Designing a nanobody against a molybdopterin synthase sulfur carrier subunit

How can a nanobody hold a surface that mixes exposed hydrophobic side chains, positively charged arginines and a glycine-rich loop? That is the problem posed by this bacterial molybdopterin synthase sulfur carrier subunit. All structures and binding outcomes here are computed, not measured.

Target: MGVKVIIPTPLRQYADKNASVVVEGKTVDEVMQNLTALHGELKRHLYGEDGKLRRFVNIYRNEEDIRYLEKENTPVKDNDVLNIVPSIAGGNIHFGNEAVLPGIPGRK

Starting nanobody: EVQLVESGGGLVQAGGSLRLSCAASGSISSIFLTGWYRQAPGKQRVVVASIFDDGITDYSNSVKGRFTISRDNAKNTVYLQMNSLKPEDTAVYYCWLIEDDDADYWGQGTQVTVSS

Here is the predicted structure of the unmutated complex.
């Protein structure tokens, strides 16, 4: 049926106010391309002008960070869950609840 | 190279207000996302507020309705209006920004102390 993609809270207005969207695809890249093809403003917040995923945007497949898998080429299957989690250098922004930024180095 | 300078911190009584400013200088391109985090003594750092270049904002639950983030793109400056301050808002407040090419920068911080 498809892959469930959880949308970061501040960006849900660009996904018809949905907390998640079910999208078909066989890789993370394919799912993200299909997701953003329907939602142009969502695409701008997730992808830079060079067409690459913004570095502060992290994607987890079933709670596994795809940077430690095959990145955007990571395979996905029906009933998998992709979670889009923005992270600022030196810390994480956690949507849904108040963000806690563990492990940020001292100032600059 | 970009430098961020915070200002506007200080000592204020509970219920009072402060306005923080963060001026960005140097070789700045487009600021995509900017905001504030704070760190209280003995606590972890917490993102307080953020604002995208299109004006979309996000706030932590502890400050919603009391704090307002805004930006002046012509001056490359971000502001944090802090109203109805509480002793638990006492912290060092840091600004940060992310440019369109994902370069990120952090300020030196400004102390905010709210006395009971």
């Amino acid at each position: 049926m498809g892959v469930k993609v959880i949308i970061p809270t501040p960006l849900r207005q660009y996904a018809d106010k949905n907390a998640s969207v079910v999208v078909e695809g066989k890789t993370v890249d394919e799912v993200m391309q299909n997701l953003t093809a329907l939602h142009g403003e969502l695409k701008r917040h997730l992808y830079g002008e060079d067409g690459k995923l913004r570095r502060f945007v992290n994607i987890y497949r079933n709670e596994e960070d795809i940077r430690y898998l095959e990145k955007e080429n990571t395979p996905v299957k029906d009933n998998d869950v992709l979670n889009i989690v923005p992270s600022i250098a030196g810390g994480n922004i956690h949507f849904g609840n108040e963000a806690v930024l563990p492990g940020i180095p001292g100032r600059k | 190279e970009v430098q961020l300078v915070e200002s506007g911190g200080g000592l204020v009584q509970a219920g009072g207000s402060l306005r923080l400013s963060c001026a960005a200088s140097g070789s700045i391109s487009s600021i995509f996302l900017t905001g504030w985090y704070r760190q209280a003594p003995g606590k972890q750092r917490v993102v307080v507020a953020s604002i995208f270049d299109d004006g979309i904002t996000d706030y932590s639950n502890s400050v919603k309705g009391r704090f307002t983030i805004s930006r002046d793109n012509a001056k490359n400056t971000v502001y944090l209006q802090m109203n109805s301050l509480k002793p638990e808002d006492t912290a060092v407040y840091y600004c940060w920004l992310i440019e369109d090419d994902d370069a990120d920068y952090w300020g030196q911080g400004t102390q905010v102390t709210v006395s009971s």

Residues are numbered sequentially along each chain, not by an antibody scheme. Every edit is to the binder.

1. How do Phe52 to Val and Asp54 to Asn alter recognition of the target? Prediction: recognition worsens. In CDR2, Phe52 rests on the target's Leu11 and His45, while Asp54 hydrogen-bonds to Tyr14 and His45 and pairs with Arg44. The variant has no reliable pose; losing either the ring or the charge could matter.

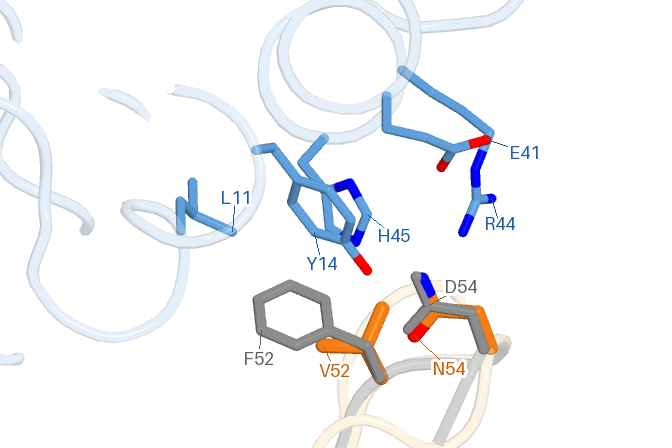
Phe52 to Val and Asp54 to Asn, overlaid on the earlier pose near target Leu11, Tyr14, Arg44 and His45, with old side chains gray, new ones orange and target residues blue. The close-ups each come from a single predicted structure, whose polar contacts are dashed; the text goes by what most predictions agree on, which may be fewer bonds.

2. Does the variant with Ile56 to Val and Asp58 to Tyr outperform the running best? Prediction: yes, by far, and it replaces it. Val56 keeps CDR2 against the target's Gln13 and Tyr14, while Tyr58 covers Thr9 as well as Pro10. A ring plausibly suits proline better than a carboxylate does, but the pose also shifts, and neither edit is isolated.

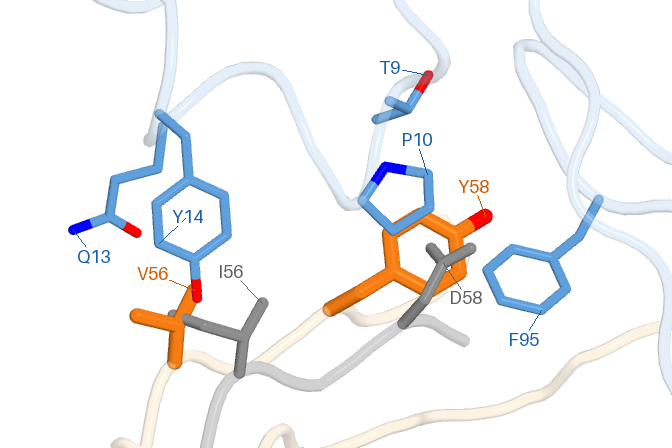
Ile56 to Val and Asp58 to Tyr beside target Thr9, Pro10, Gln13 and Tyr14.

3. Is this binder improved by Phe32 to Asn and Asp101 to Asn? Prediction: no, binding worsens greatly. CDR1's Phe32 lies against the target's His45, Arg54 and Phe56, and CDR3's Asp101 makes a backbone hydrogen bond to Arg55. No dependable pose emerges, perhaps because a small amide cannot replace the ring.

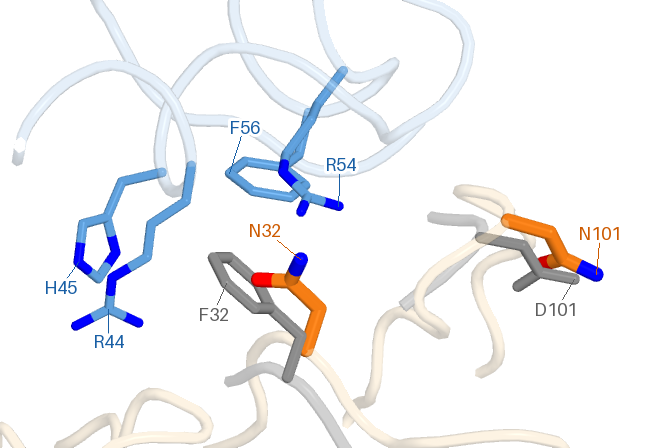
Phe32 to Asn and Asp101 to Asn, with target His45, Arg54 and Phe56.

4. Are Asp101 to Glu and Asp102 to Glu favourable or unfavourable? Prediction: neither, so the running best stays. Glu101 loses steady contact, but Glu102 retains the salt bridge to the target's Arg54 and the hydrogen bond to Arg55's backbone. Charge may matter more than length here.

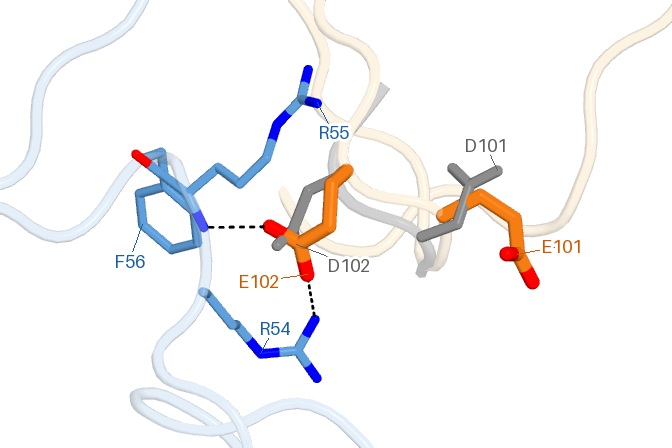
Asp101 to Glu and Asp102 to Glu near target Arg54 and Arg55.

5. Would Phe32 to Trp and Asp53 to Thr improve, impair or maintain binding? Prediction: they likely impair it severely. The docking becomes uncertain. Tryptophan may crowd the space that Phe32 fills, and threonine cannot reproduce CDR2's salt bridge from Asp53 to the target's Arg44.

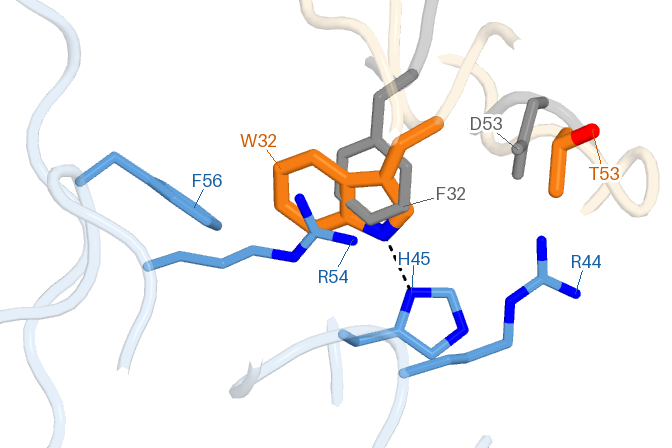
Phe32 to Trp and Asp53 to Thr, with target Arg44, His45 and Phe56.

6. How do Leu33 to Arg and Ala103 to Trp change recognition? Prediction: it worsens sharply. Leu33 only brushes the target's Phe95, whereas Arg33 reaches both Pro10 and Phe95, possibly burying a charge among nonpolar rings. Position 103 merely grazes the target's Arg55 either way, and the pose moves.

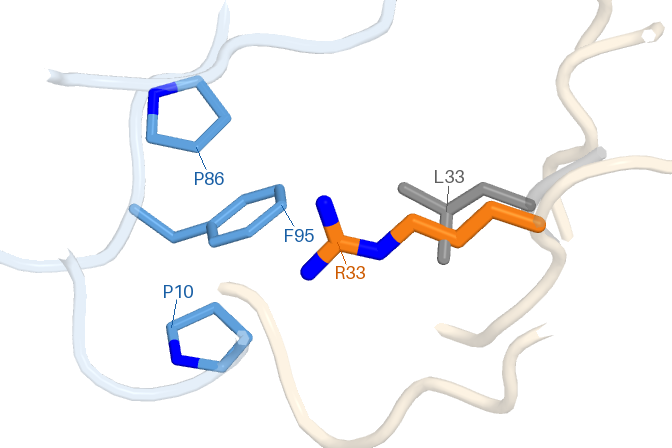
Leu33 to Arg beside target Pro10 and Phe95.

7. Do Asp54 to Ser and Asp104 to Ser beat the running best? Prediction: no, they are on par and are not kept. Ser54 hydrogen-bonds to the target's His45 instead of Tyr14, and Ser104 gives up CDR3's hydrogen bonds to the Ala89 and Gly90 backbone. New framework packing on the target's Ile88 may compensate.

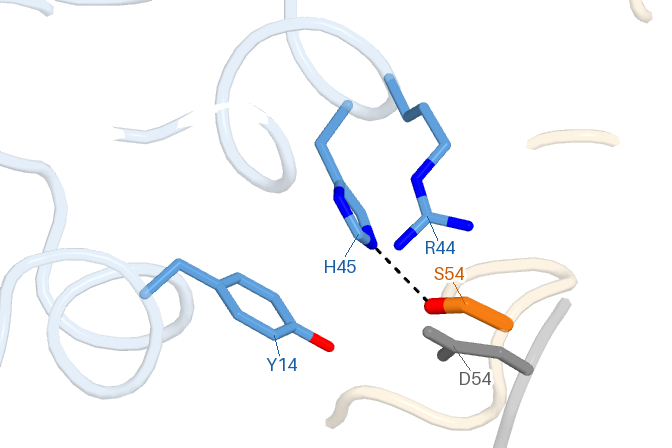
Asp54 to Ser near target Tyr14 and His45.

8. Do Asp54 to Gly and Asp104 to His improve this binder? Prediction: no, binding is far worse, with no trustworthy pose. Glycine has no side chain to offer the target's Tyr14, and histidine may fit poorly against the Ala89 and Gly90 backbone that Asp104 holds.

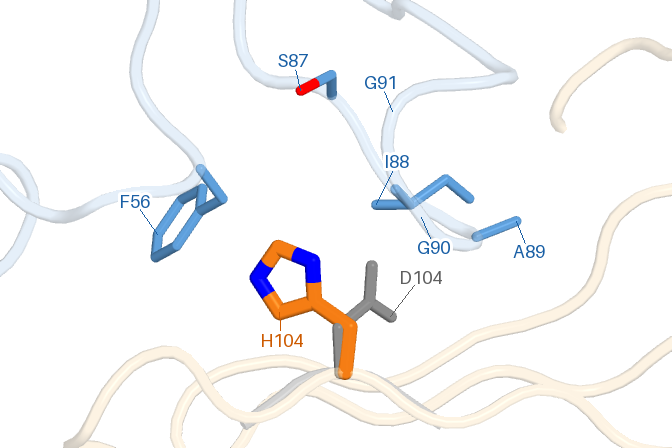
Asp104 to His, overlaid on the earlier pose near target Ala89 and Gly90.

9. Are Leu33 to Gln and Val56 to Ser favourable or unfavourable? Prediction: unfavourable. Gln33, like leucine, hardly meets the target's Phe95. Ser56 exchanges packing on the target's Gln13 and Tyr14 for a hydrogen bond to Tyr14, which may not repay the lost nonpolar cover.

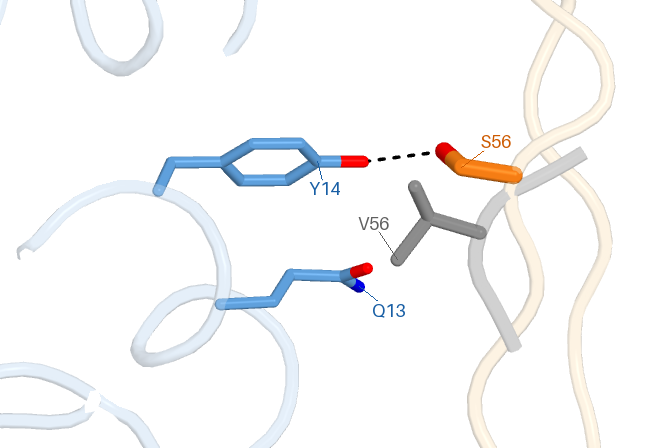
Val56 to Ser beside target Gln13 and Tyr14.

10. Would Leu33 to Trp and Asp104 to Ile improve, impair or maintain binding? Prediction: they likely improve it, and both are carried forward. Trp33 spans the target's Pro10, Phe56, Pro86 and Phe95, apparently filling a hydrophobic patch that leucine hardly reaches. Ile104 trades hydrogen bonds to the target's backbone for packing on Arg55 and Phe56.

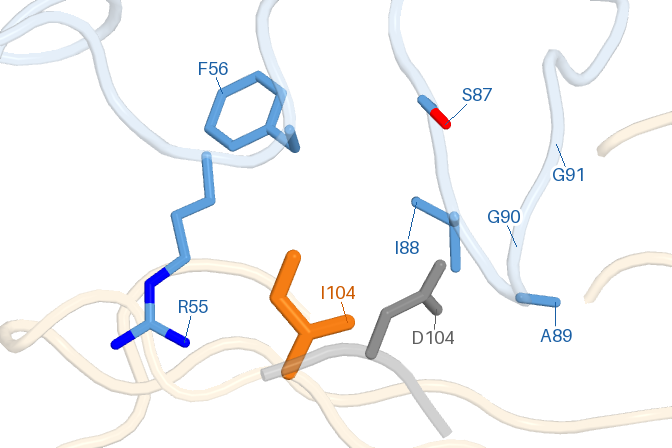
Asp104 to Ile, with target Arg55, Phe56, Ala89 and Gly90.

11. What do Phe32 to Asp and Tyr58 to Val do to recognition? Prediction: it deteriorates greatly, and the pose is unresolved. Two contact rings disappear together: Phe32 from around the target's His45 and Phe56, and Tyr58 from Thr9, Pro10 and Phe95, along with its hydrogen bond to Gly96's backbone.

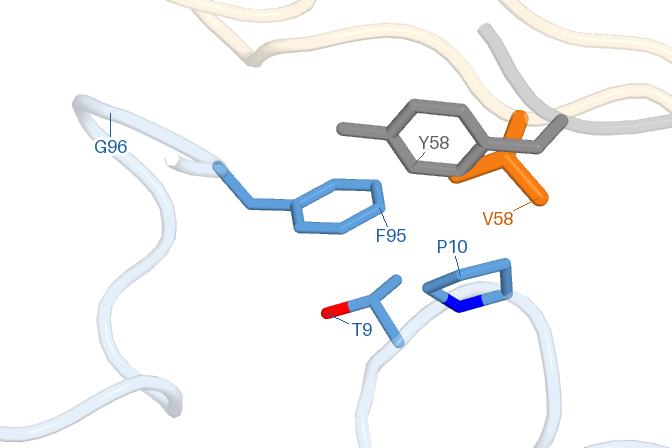
Tyr58 to Val near target Thr9, Pro10, Phe95 and Gly96.

12. Do Asp101 to Ser and Ile104 to Asp outperform the running best? Prediction: yes, and this becomes the running best. Ser101 only skims the target's Arg55, where aspartate has no steady contact. Asp104 regains its hydrogen bonds to the Ala89 and Gly90 backbone, whose exposed amides suit a carboxylate. This hints that Trp33 drove trial 10's gain, though no variant isolates it.

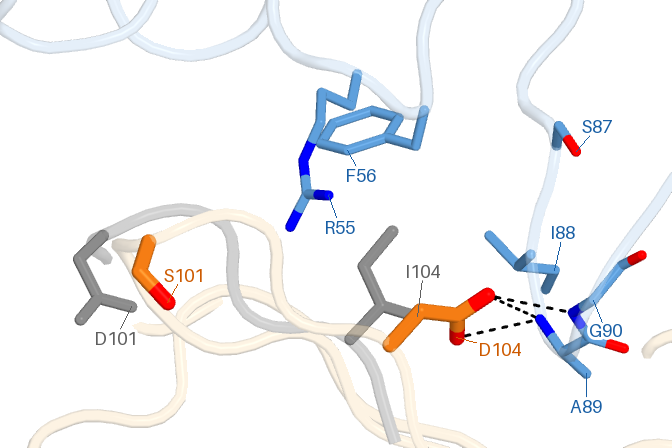
Asp101 to Ser and Ile104 to Asp, with target Arg55, Ala89 and Gly90.

13. Is the binder improved by Phe52 to Arg and Trp96 to Ile? Prediction: no, binding falls steeply and no convincing pose remains. Phe52 nestles among the target's Leu11, Tyr14 and His45, probably a poor home for a positive charge. Isoleucine also removes the ring that CDR3's Trp96 lays on the target's Ile88.

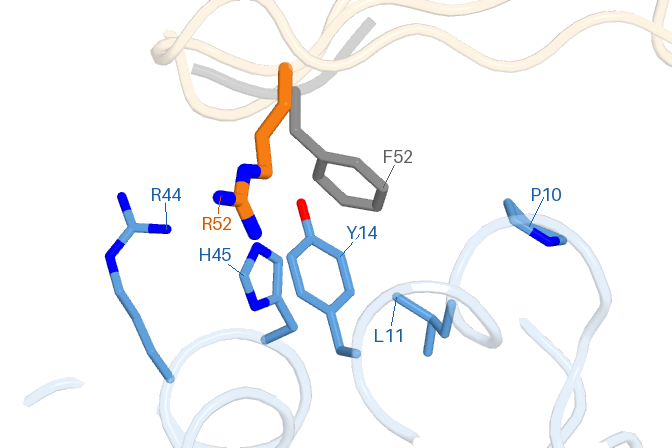
Phe52 to Arg, overlaid on the earlier pose near target Leu11, Tyr14 and His45.

14. Are Asp54 to Asn and Tyr58 to Thr favourable or unfavourable? Prediction: strongly unfavourable. Asn54 still hydrogen-bonds to the target's Tyr14 but no longer packs against it. Thr58 keeps Pro10 and Phe95 yet loses Thr9 and Gly96, suggesting that tyrosine's reach matters.

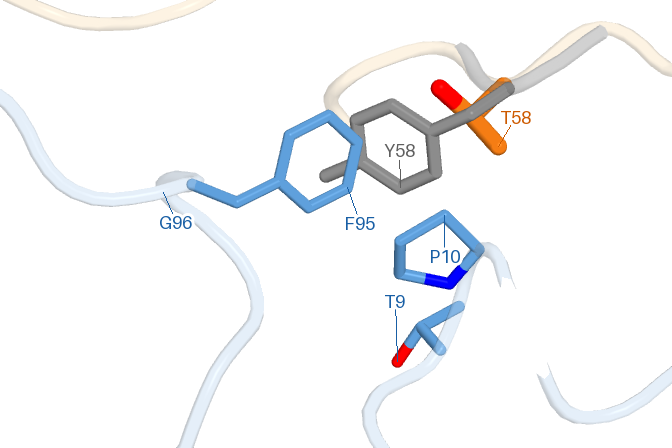
Tyr58 to Thr beside target Thr9, Pro10, Phe95 and Gly96.

15. Would Asp54 to Gly and Thr57 to Pro improve, impair or maintain binding? Prediction: they likely impair it. Gly54 lets go of the target's Tyr14, and Pro57 loses a faint touch on Gln13. The binder's Asp53 salt bridge and Val56 packing also vanish, so CDR2 may be distorted.

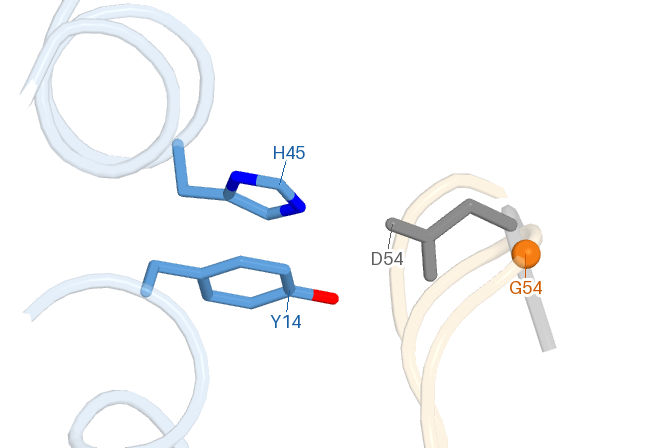
Asp54 to Gly near target Tyr14 and His45.

16. How do Asp54 to Leu and Ile98 to Ser affect recognition? Prediction: it becomes much worse, with no credible pose. Leucine cannot hydrogen-bond to the target's Tyr14, and serine is probably too small and polar to replace CDR3's Ile98 against the target's Phe56 and Ile88.

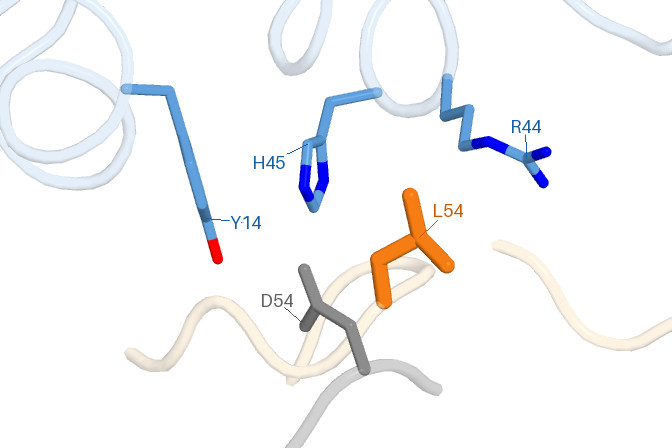
Asp54 to Leu near target Tyr14, Arg44 and His45.

17. Do Phe32 to Gly and Asp54 to Ser surpass the running best? Prediction: no, they fall far short. Gly32 abandons the target's His45, Arg54 and Phe56, while Ser54 switches from Tyr14 to His45. Since trial 7 tolerates Ser54, the missing ring is the likelier cause.

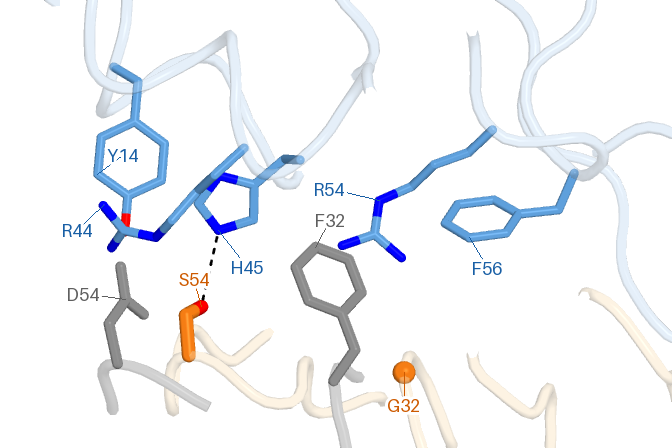
Phe32 to Gly and Asp54 to Ser, with target Tyr14, His45, Arg54 and Phe56.

18. Do Trp96 to Phe and Asp102 to Trp improve the binder? Prediction: no, binding worsens. Phe96 still meets the target's Ile88. Trp102 leans on Arg55 but forfeits the hydrogen bonds there and the salt bridge to Arg54, which may explain the decline.

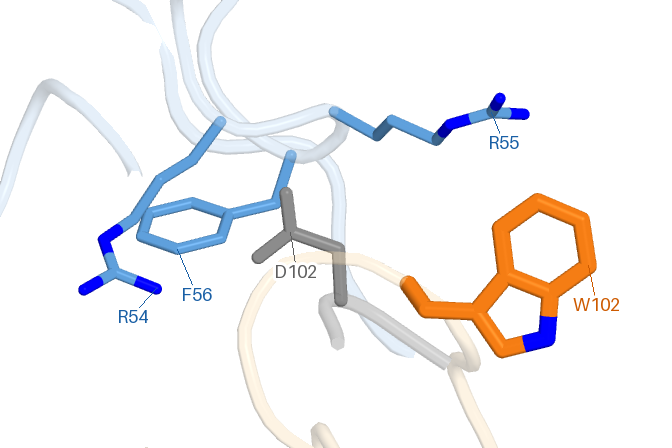
Asp102 to Trp beside target Arg54 and Arg55.

The best design comes from trial 12. It carries Leu33 to Trp, Ile56 to Val, Asp58 to Tyr and Asp101 to Ser, and is predicted to bind far better than the start, with a confidently modelled interface.

Final nanobody: EVQLVESGGGLVQAGGSLRLSCAASGSISSIFWTGWYRQAPGKQRVVVASIFDDGVTYYSNSVKGRFTISRDNAKNTVYLQMNSLKPEDTAVYYCWLIEDSDADYWGQGTQVTVSS

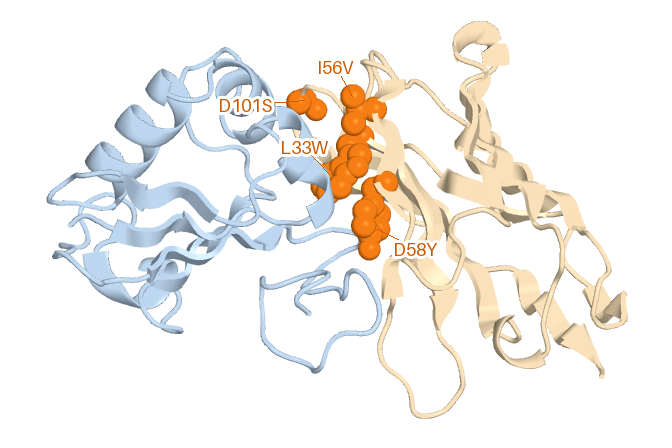
The final complex, with target pale blue, binder pale orange and side chains that differ from the start as orange spheres.

What does this target want from a binder? With edits always paired, each position's role is an inference, but the predictions favour aromatic cover of its nonpolar patches. The binder's Phe32 sits on the target's His45 and Phe56, Trp33 between Pro10 and Phe95, Phe52 on Leu11 and Tyr14, and Tyr58 on Thr9 and Pro10. Binder Val56, Trp96 and Ile98 extend this cover to the target's Gln13 and Ile88.

Around it, the predictions favour acids: binder Asp53 for the target's Arg44, Asp or Glu at 102 for Arg54, and Asp104 for the Ala89 and Gly90 backbone, although 104 tolerates some alternatives. Binder position 54 appears to suit a small hydrogen-bonding side chain. The predictions argue against replacing Phe32, shrinking Tyr58, putting arginine at 33 or 52, and making 56 or 98 polar.